# Nanobody variants against a Mycoplasma eL8/eL30/eS12/Gadd45 domain protein

The target is the ribosomal protein eL8/eL30/eS12/Gadd45 domain-containing protein from the Mycoplasma mycoides group.

Target sequence: MQKDKLLKAIGMAYTSNNLITGFRLLEEIKLKKVKFVILSSDMGLAQQKKYINKCLSRNIECVFNVLTKQELSKACGKDILVAIGLKDDNFIKLIKSNL

Starting nanobody, numbered sequentially along its chain: EVQLVESGGGVVQPGGSLRLSCAASGFTISNYVLYWYRQAAGIERELIASISTGGTAKYVDSVKGRFTISRDNSENTMYLQMNSLRAEDTGLYYCTALKTEGGYYRPADAPEYWGQGTLVTVSS

Predicted structure:
Amino acid sequence: MQKDKLLKAIGMAYTSNNLITGFRLLEEIKLKKVKFVILSSDMGLAQQKKYINKCLSRNIECVFNVLTKQELSKACGKDILVAIGLKDDNFIKLIKSNL
Amino acid sequence: EVQLVESGGGVVQPGGSLRLSCAASGFTISNYVLYWYRQAAGIERELIASISTGGTAKYVDSVKGRFTISRDNSENTMYLQMNSLRAEDTGLYYCTALKTEGGYYRPADAPEYWGQGTLVTVSS
């Protein structure tokens, strides 16, 4: 894993408005409008498993033990981010290449 | 055949302790995140603890400080040490195993396995 490159890719996706975050993320997962999800490793246990279960039921790829909330937040500036979603194939490919 | 078998349940007084085991067969737990759930009568299953492939444990607030999840990959078994048991801990306890792959990538059809449960009764 190339963590510095991973965080740079997430930051680029954030600044270009290619990240789905916040309360919208779970709805976008339910509607299968996201293709890749990163869950923070230190989000609440019940909340993390809820997202994992939704991703599995929608056949959406999900990473959940890689980045902390602090790391996600630093990659995107000062926002507090517990989970992110992506639908752009180019950003997904870039992010997956650094996992 | 893939199986998860819970054991160690029983009847105990408030303040007592029990150690639950979750033995896996038909697969190795080393690449799996493991979970404990419990289900009280008339209530949906409640997630209570998890342990990552690397051994990092997490708990819901209601059990934190009283329960300890652990894993022994060489014995292909997960454990839940339950101390300071309360009446509200009464229920059927299940273990689950969710496969992960290195780099945290999760294939769409990776299985999640469930056990049959073991009953814990905390009664005065």
């Amino acid at each position: 894993m190339q963590k510095d490159k991973l965080l740079k890719a997430i930051g680029m996706a954030y600044t270009s408005n290619n990240l789905i975050t916040g309360f919208r993320l779970l709805e976008e997962i339910k509607l299968k409008k996201v293709k890749f999800v990163i869950l923070s490793s230190d989000m609440g246990l019940a909340q993390q498993k809820k997202y994992i279960n939704k991703c599995l039921s929608r056949n959406i790829e999900c990473v959940f033990n890689v980045l902390t909330k602090q790391e996600l937040s630093k990659a995107c500036g000062k926002d507090i981010l517990v989970a992110i979603g992506l639908k752009d194939d180019n950003f997904i490919k870039l992010i997956k290449s650094n996992l | 055949e893939v199986q998860l078998v819970e054991s160690g349940g029983g009847v105990v007084q408030p303040g007592g302790s029990l150690r639950l085991s979750c033995a896996a067969s038909g697969f190795t737990i080393s690449n799996y995140v493991l979970y404990w759930y419990r289900q009280a009568a008339g209530i949906e299953r409640e997630l209570i603890a998890s342990i990552s492939t690397g051994g990092t444990a997490k708990y819901v607030d209601s059990v934190k400080g009283r329960f300890t999840i652990s894993r022994d990959n060489s014995e292909n078994t997960m454990y839940l040490q339950m101390n300071s048991l309360r009446a509200e801990d009464t229920g059927l306890y299940y273990c689950t195993a969710l496969k992960t792959e290195g780099g945290y990538y999760r294939p769409a059809d990776a299985p999640e396995y469930w056990g049959q449960g073991t009953l814990v009764t905390v009664s005065s």

All structures and outcomes here come from comparing computed predictions, and none is measured.

## Arg106Tyr and Ala108Gln

In the binder's CDR3 loop, Arg106 grazes target Glu61 and Ala108 grazes target Asn59. Arg106Tyr with Ala108Gln is predicted to make the binder neither tighter nor looser, so the starting design remains the running best.

Both new side chains stay at the margin, which probably explains their tolerance. Elsewhere, binder Ser50 loses its packing against target Leu45.

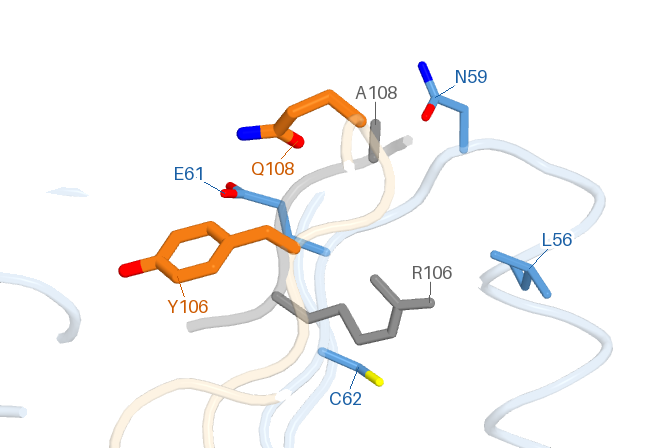
Arg106Tyr and Ala108Gln, with old side chains in gray, new ones in orange, and target Leu56, Asn59, Glu61 and Cys62 in blue. Throughout, dashed lines are the polar contacts of just the one model drawn; the text follows the consensus of the predictions, so the two can differ.

## Tyr59Arg, Gly103Ala and Ala108Val

Binder Tyr59 and Ala108 brush target Leu45 and Asn59 respectively, while binder Gly103 has no consistent partner. Should these three edits be made, recognition of the target is expected to deteriorate sharply.

The mutant cannot be placed reliably on the target and is dropped. The light original contacts do not explain so large a loss.

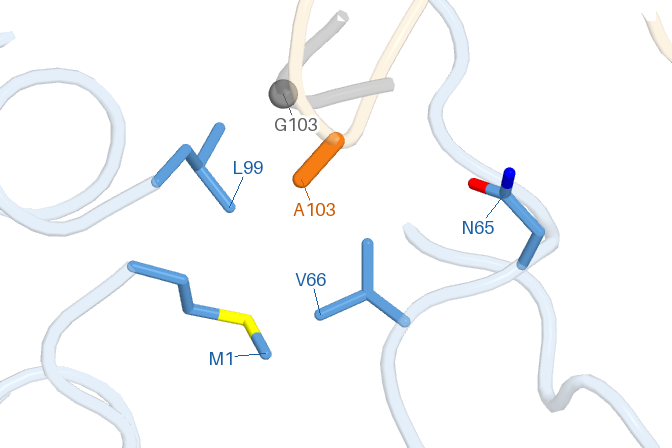
Gly103Ala, shown with target Met1, Asn65, Val66 and Leu99.

## Lys58Ala and Glu112Pro

Binder Lys58, in CDR2, lies against target Leu45 and hydrogen-bonds to the target's Gln48 and Ser41 backbone. Binder Glu112 forms a salt bridge with target Lys49. Changing them to alanine and proline greatly lowers predicted affinity.

No dependable complex emerges. Neither replacement can make the original polar contacts, so either could be responsible.

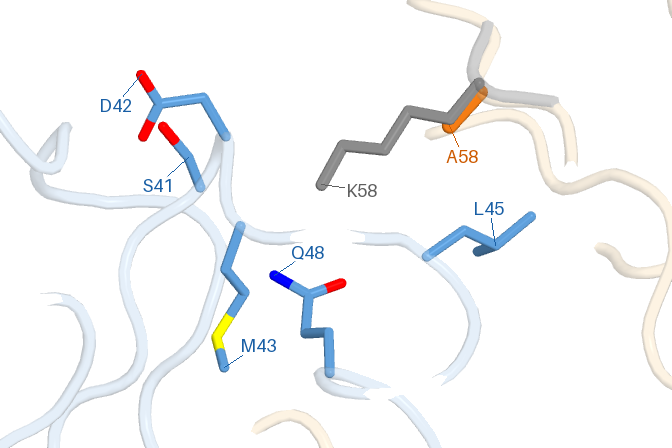
Lys58Ala laid onto the earlier design's pose, with target Ser41, Leu45 and Gln48.

## Tyr104Thr and Glu112Asp

This mutant shortens binder Tyr104, which rests on target Val63, and binder Glu112, the partner of target Lys49. With both edits, the binder is predicted to hold the target far less firmly.

Its placement is uncertain. Aspartate keeps the charge with less reach, and threonine offers much less surface than a ring, so both may fall short of their partners.

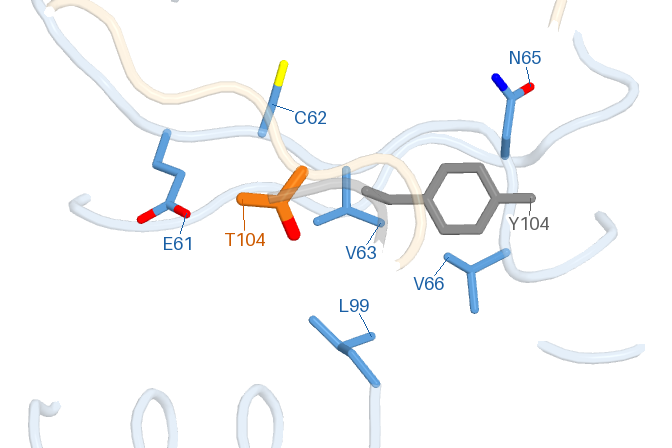
Tyr104Thr, shown with target Glu61, Val63, Val66 and Leu99.

## Tyr35Trp and Glu112Lys

Binder Tyr35, in CDR1, sits against target Leu45 and Lys49, the same lysine that pairs with binder Glu112. With tryptophan and lysine in their places, the modelled nanobody binds much more loosely.

The bound arrangement is unresolved. Reversing the charge plausibly repels target Lys49, and the larger indole may crowd the same spot.

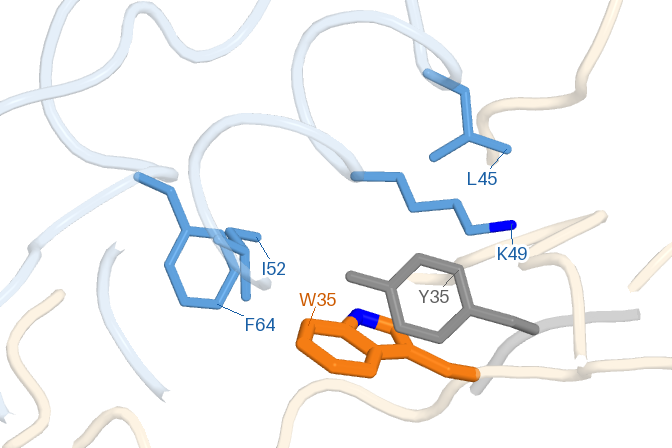
Tyr35Trp, shown with target Leu45, Lys49, Ile52 and Phe64.

## Lys58His, Tyr59Ile and Thr100Ile

Binder Lys58 hydrogen-bonds to target Ser41 and Gln48, its neighbour Tyr59 skims target Leu45, and binder Thr100 leans on target Phe64. Relative to the running best, this trio of edits is expected to be highly detrimental to binding.

There is no trustworthy pose to inspect. Histidine may lack the reach for lysine's hydrogen bonds, though the three effects cannot be separated.

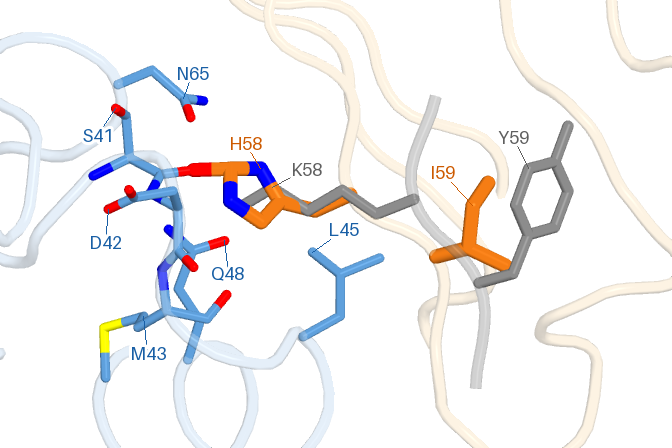
Lys58His and Tyr59Ile, shown with target Ser41, Met43, Leu45 and Gln48.

## Leu98Val and Arg106Lys

Binder Leu98 lightly contacts target Ile52 and Phe64, and binder Arg106 just reaches target Glu61. Substituting valine and lysine is predicted to make a far looser binder.

The mutant finds no convincing position, which these faint contacts do not explain. One possibility is that a β-branched residue at the base of CDR3 alters the loop's shape.

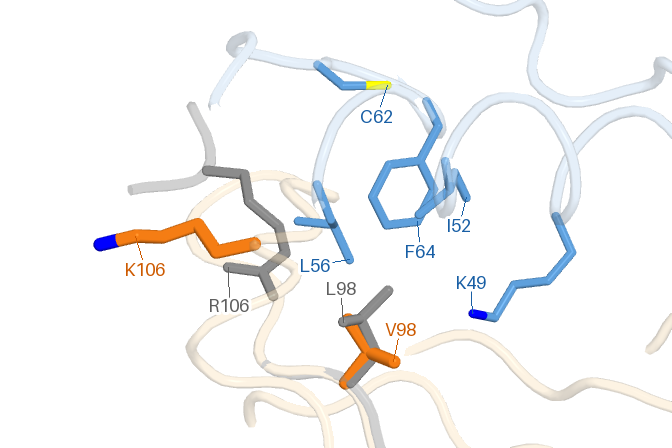
Leu98Val and Arg106Lys laid onto the earlier design's pose, with target Ile52, Leu56 and Phe64.

## Lys58Phe and Tyr104Val

Binder Lys58 donates hydrogen bonds to target Ser41 and Gln48, while binder Tyr104 covers target Val63. Should they become phenylalanine and valine, computed recognition deteriorates severely, leaving the starting design as the running best.

No reliable new contacts can be read. Phenylalanine cannot donate those bonds, and valine may be too short to replace the ring.

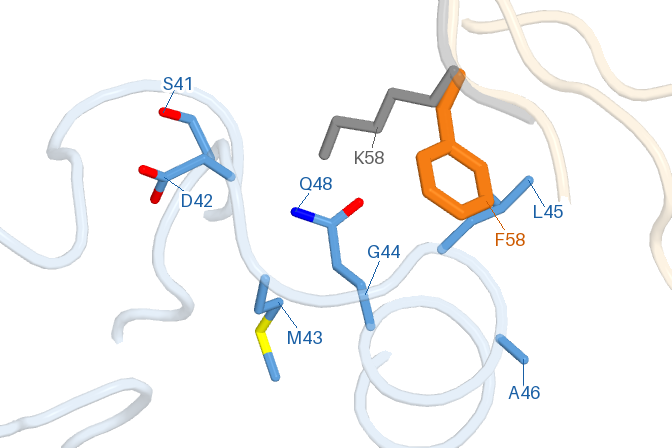
Lys58Phe laid onto the earlier design's pose, with target Ser41, Met43, Leu45 and Gln48.

## Gly103Asn and Tyr104Phe

Binder Gly103 makes no lasting contact, and the adjacent Tyr104 meets target Val63. Changing them to asparagine and phenylalanine raises predicted affinity, and this mutant becomes the running best.

Binder Phe104 now nestles against target Phe36, Glu61 and Leu99, while binder Asn103 brushes target Val63, Phe64 and Val66. Binder Tyr105 gains packing with target Ile52, and binder Ser50 loses it with target Leu45. Removing the hydroxyl may suit the ring to this largely nonpolar patch, although asparagine could also help by reshaping the loop.

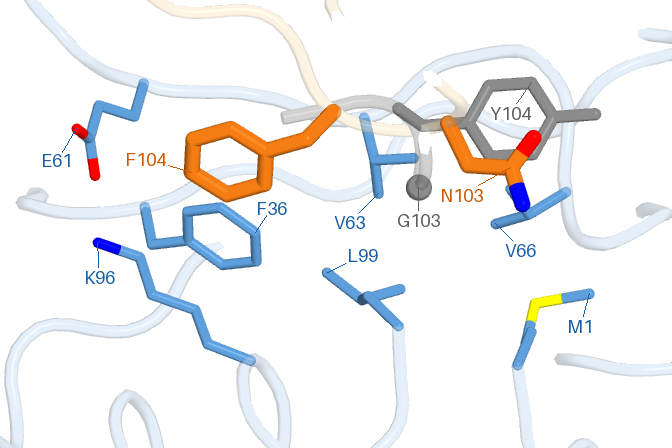
Gly103Asn and Tyr104Phe, shown with target Phe36, Glu61, Val63, Val66 and Leu99.

## Asn103Phe and Pro107Ala

In the new running best, binder Asn103 skims target Val63, Phe64 and Val66, and binder Pro107 fits against target Leu56, Asn59, Ile60 and Glu61. With these two edits, the binder is expected to hold on far less firmly.

The complex is poorly defined. Alanine gives up proline's ring and backbone restraint, which may unsettle CDR3, and the added phenylalanine may not fit.

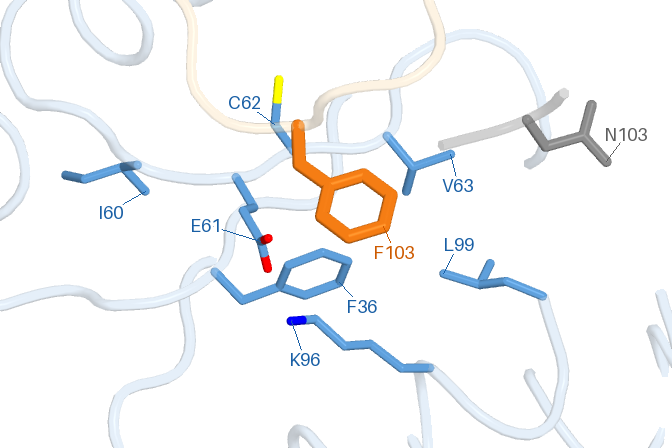
Asn103Phe laid onto the earlier design's pose, with target Phe36, Glu61, Val63 and Leu99.

## Tyr105Arg and Pro107Ile

Binder Tyr105 contacts target Ile52, Cys62 and Phe64 and shares a backbone hydrogen bond with that cysteine. Binder Pro107 lies along target Leu56 and Asn59 to Glu61. With arginine and isoleucine here, the mutant is predicted to bind much more loosely.

It has no credible docked arrangement. Placing a charge on a hydrophobic surface is a likely cost, as is losing proline's rigidity.

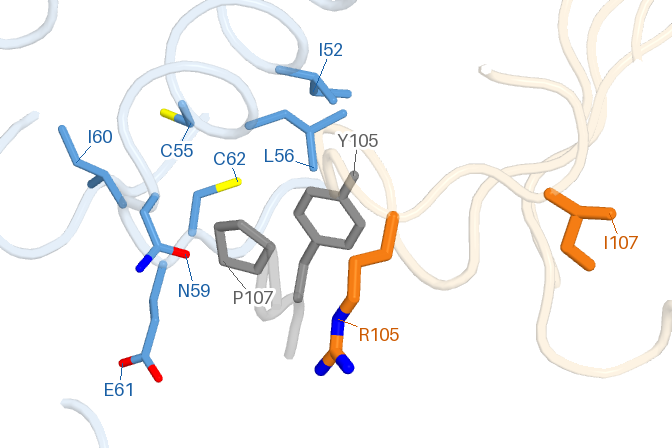
Tyr105Arg and Pro107Ile laid onto the earlier design's pose, with target Ile52, Leu56, Asn59 and Cys62.

## Thr100Ile and Arg106Leu

Binder Thr100 touches target Phe64, and binder Arg106 by now forms a salt bridge with target Glu61. This pair of edits is predicted to be highly beneficial for binding, and both join the running best.

Binder Ile100 keeps the contact with target Phe64. Binder Leu106 settles onto target Ile52, Leu56 and Cys62, pairing with the cysteine's backbone, as binder Tyr105 leaves target Ile52. Binder Phe104 trades target Phe36 and Glu61 for Asn65 and Val66, and adds a backbone hydrogen bond to target Phe64.

The loop appears to shift register along the target strand. Better hydrophobic burial and backbone pairing may outweigh the lost salt bridge, but neither edit can be credited alone.

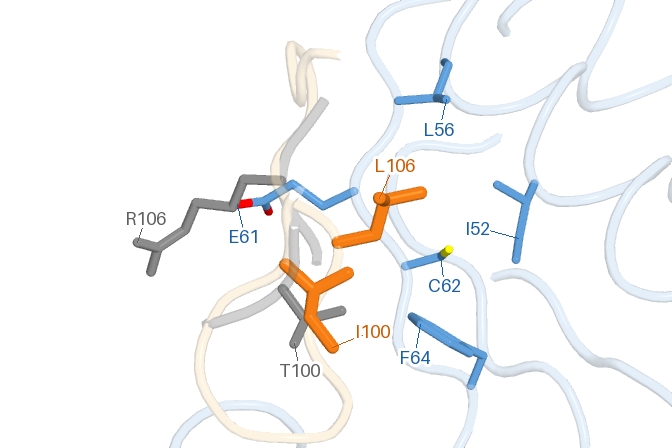
Thr100Ile and Arg106Leu, shown with target Ile52, Leu56, Glu61, Cys62 and Phe64.

## Ser50Gln and Leu98Phe

Binder Ser50 only grazes target Leu45, as binder Leu98 does target Ile52 and Leu56. Enlarging them to glutamine and phenylalanine is expected to make a far looser binder than the running best.

The mutant's position is unclear. Light contact need not mean spare room, and either larger side chain may cause crowding.

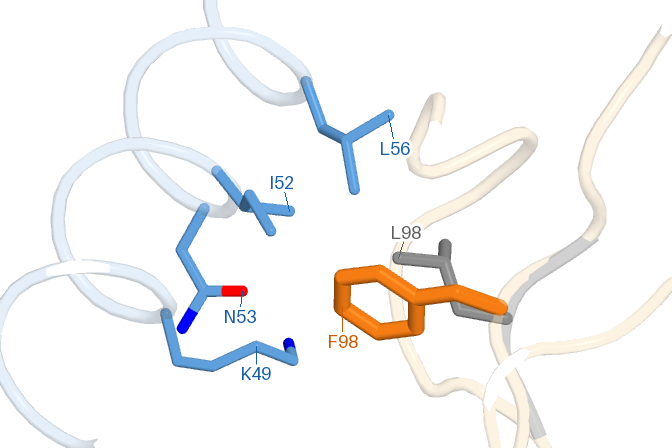
Leu98Phe laid onto the earlier design's pose, with target Lys49, Ile52, Asn53 and Leu56.

## Ser52Thr and Asp109Ile

Binder Ser52 brushes target Asn65, and binder Asp109 has no regular target partner. Should they become threonine and isoleucine, predicted recognition deteriorates sharply.

No reliable complex results, and the earlier contacts offer no explanation. An effect on the binder's own loop structure is possible.

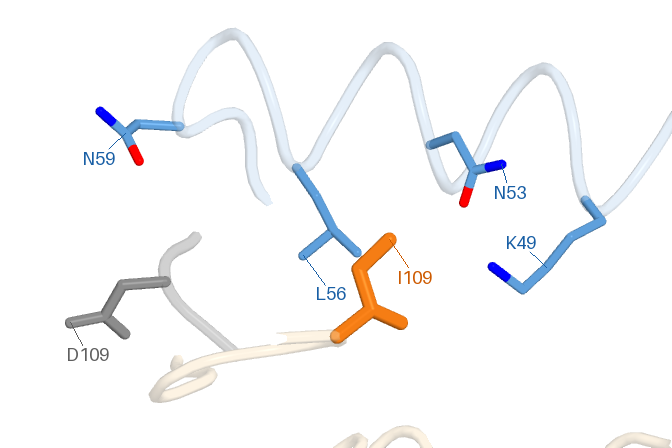
Asp109Ile laid onto the earlier design's pose, with target Lys49, Asn53, Leu56 and Asn59.

## Phe104Met and Leu106Tyr

Binder Phe104 contacts target Val63, Asn65, Val66 and Leu99, while binder Leu106 covers target Ile52, Leu56 and Cys62. Both also pair with the target's backbone. Introducing methionine and tyrosine greatly lowers computed affinity.

The new geometry is uncertain. Tyrosine is tolerated at binder position 106 when it is peripheral, as in the first mutant, but may be too bulky for the site leucine occupies here. Methionine's flexibility could add to the cost.

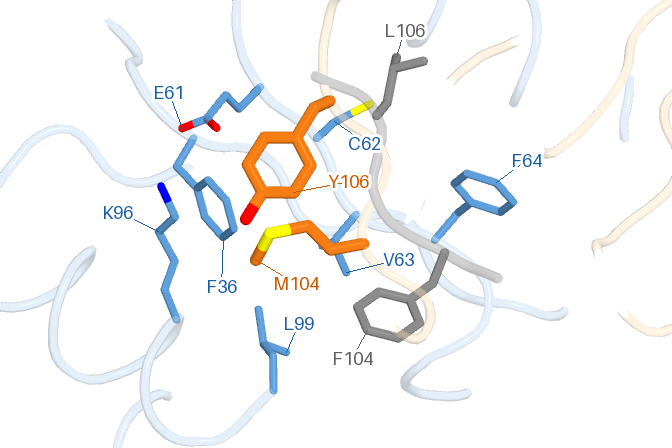
Phe104Met and Leu106Tyr, shown with target Phe36, Cys62, Val63, Phe64 and Leu99.

## Tyr35Met and Tyr105Lys

Binder Tyr35 rests on target Leu45 and Lys49, and binder Tyr105 now touches and hydrogen-bonds to target Glu61. With methionine and lysine instead, the modelled binder holds the target far less firmly.

It adopts no well-supported pose. Lysine could in principle pair with the glutamate, but losing the packing of the two rings may matter more.

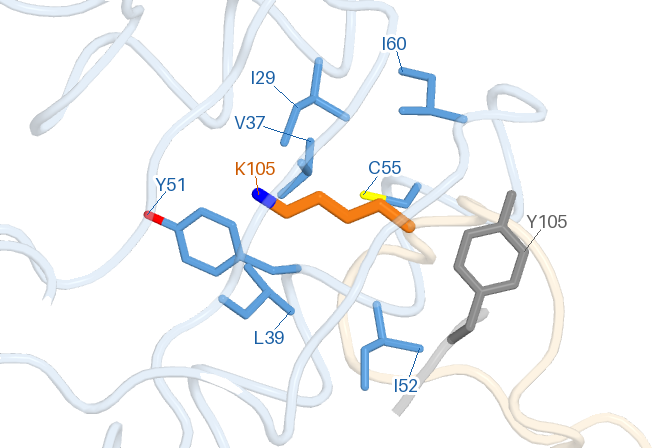
Tyr105Lys laid onto the earlier design's pose, with target Tyr51, Ile52, Cys55 and Ile60.

## Ala108Asn and Glu112Asp

Binder Ala108 sits against target Asn59, and binder Glu112 pairs with target Lys49. The mutant carrying asparagine and aspartate is predicted to bind much more loosely.

Its contacts cannot be assigned with confidence. Both mutants containing Glu112Asp fare poorly, suggesting that side-chain length matters, although each carries another edit.

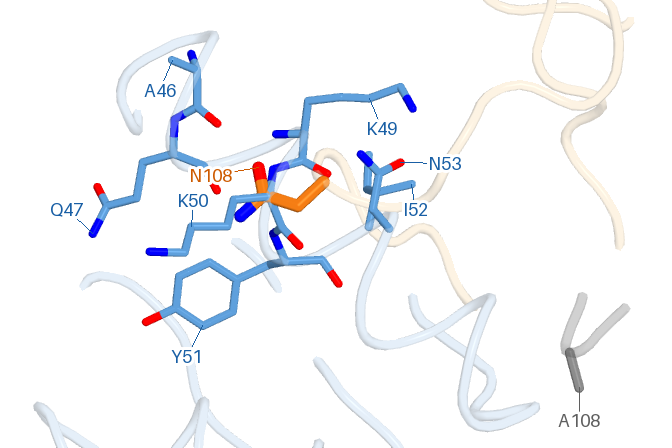
Ala108Asn laid onto the earlier design's pose, with target Lys49, Lys50, Ile52 and Asn53.

## Phe104Leu, Tyr105Leu and Leu106Arg

Binder Phe104 lies on target Val63, Asn65, Val66 and Leu99, binder Tyr105 on target Glu61, and binder Leu106 on target Ile52, Leu56 and Cys62. Two new leucines and a return to arginine are together predicted to benefit binding, making this mutant the running best.

Binder Leu104 meets target Phe36, Glu61 and Val63. Binder Leu105 covers target Leu56, Cys62 and Phe64 and takes over the backbone bond to the cysteine. Binder Arg106 regains its salt bridge with target Glu61, though near the positive target Lys96. Binder Asn103 gains packing with target Val66, and binder Pro107 with target Leu56 and Asn59, while binder Ala108 loses its hold on that asparagine.

The loop seems to return to its earlier register. The advantage may lie in having a leucine on the hydrophobic patch and the salt bridge at once.

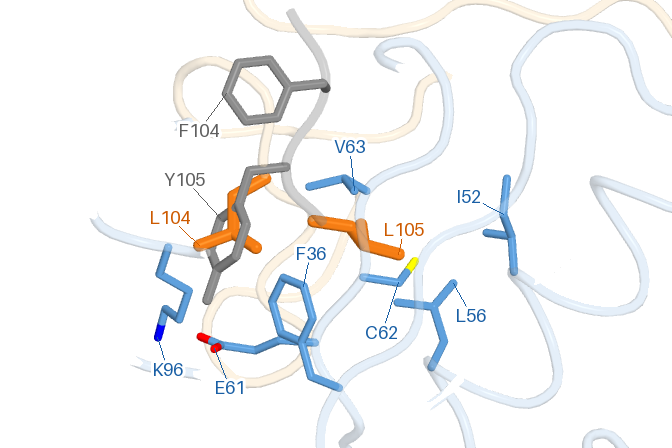
Phe104Leu and Tyr105Leu, with the old binder laid onto the new pose beside target Phe36, Leu56, Glu61, Cys62 and Val63.

## Leu104Lys and Pro111Trp

Binder Leu104 contacts target Phe36, Glu61 and Val63, whereas binder Pro111 has no stable target contact. Lysine and tryptophan here are predicted to make a far looser binder, and neither is kept.

Binder Lys104 lies against target Val63 and Leu99 but brings its charge near target Lys96, from which binder Arg106 is now clear. Binder Trp111 stays off the target. Repulsion and poor solvation of the new lysine are plausible causes, though losing proline may also disturb the loop.

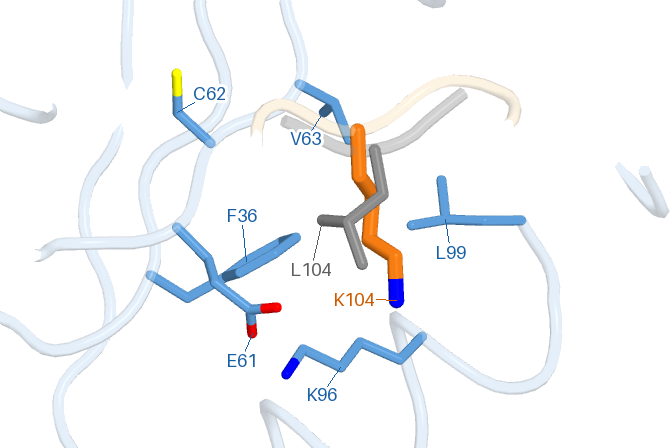
Leu104Lys, shown with target Phe36, Glu61, Val63, Lys96 and Leu99.

## Thr100Ile, Gly103Asn, Tyr104Leu and Tyr105Leu together

The best design overall differs from the start by these four edits. It is predicted to bind far better, and its interface is modelled with confidence.

Its sequence: EVQLVESGGGVVQPGGSLRLSCAASGFTISNYVLYWYRQAAGIERELIASISTGGTAKYVDSVKGRFTISRDNSENTMYLQMNSLRAEDTGLYYCTALKIEGNLLRPADAPEYWGQGTLVTVSS

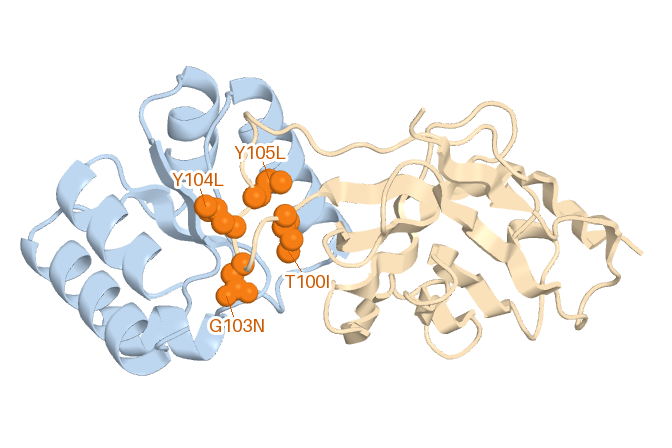
The whole final complex, with the target in pale blue, the binder in pale orange and side chains that differ from the start as orange spheres.

## What this target wants from a binder

The predictions favor a CDR3 that pairs with the backbone of target Cys62 and covers the surrounding hydrophobic surface. Leucine suits the patch around target Leu56, supplied from binder position 105 or 106 according to the loop's register. Binder position 104 does best with leucine or phenylalanine near target Val63. In the best design, binder Val33 and Ile100 contact target Phe64, binder Asn103 meets target Val66, binder Arg106 pairs with target Glu61, and binder Pro107 fits beside target Leu56 and Asn59.

Outside CDR3, the predictions favor keeping binder Tyr35 and Leu47 against the target helix bearing Leu45 and Lys49. They also favor binder Lys58, a long hydrogen-bond donor that reaches the backbone of target Ser41 and Met43. Binder Glu112 is prudent to retain, since every mutant altering it fares badly, although its salt bridge is not among the final design's main contacts.

The predictions disfavor positive charge at binder positions 104 and 105, short β-branched residues at 104, and replacement of binder Leu98 or Pro107. Every mutant combines edits, so these preferences for single positions remain inferences.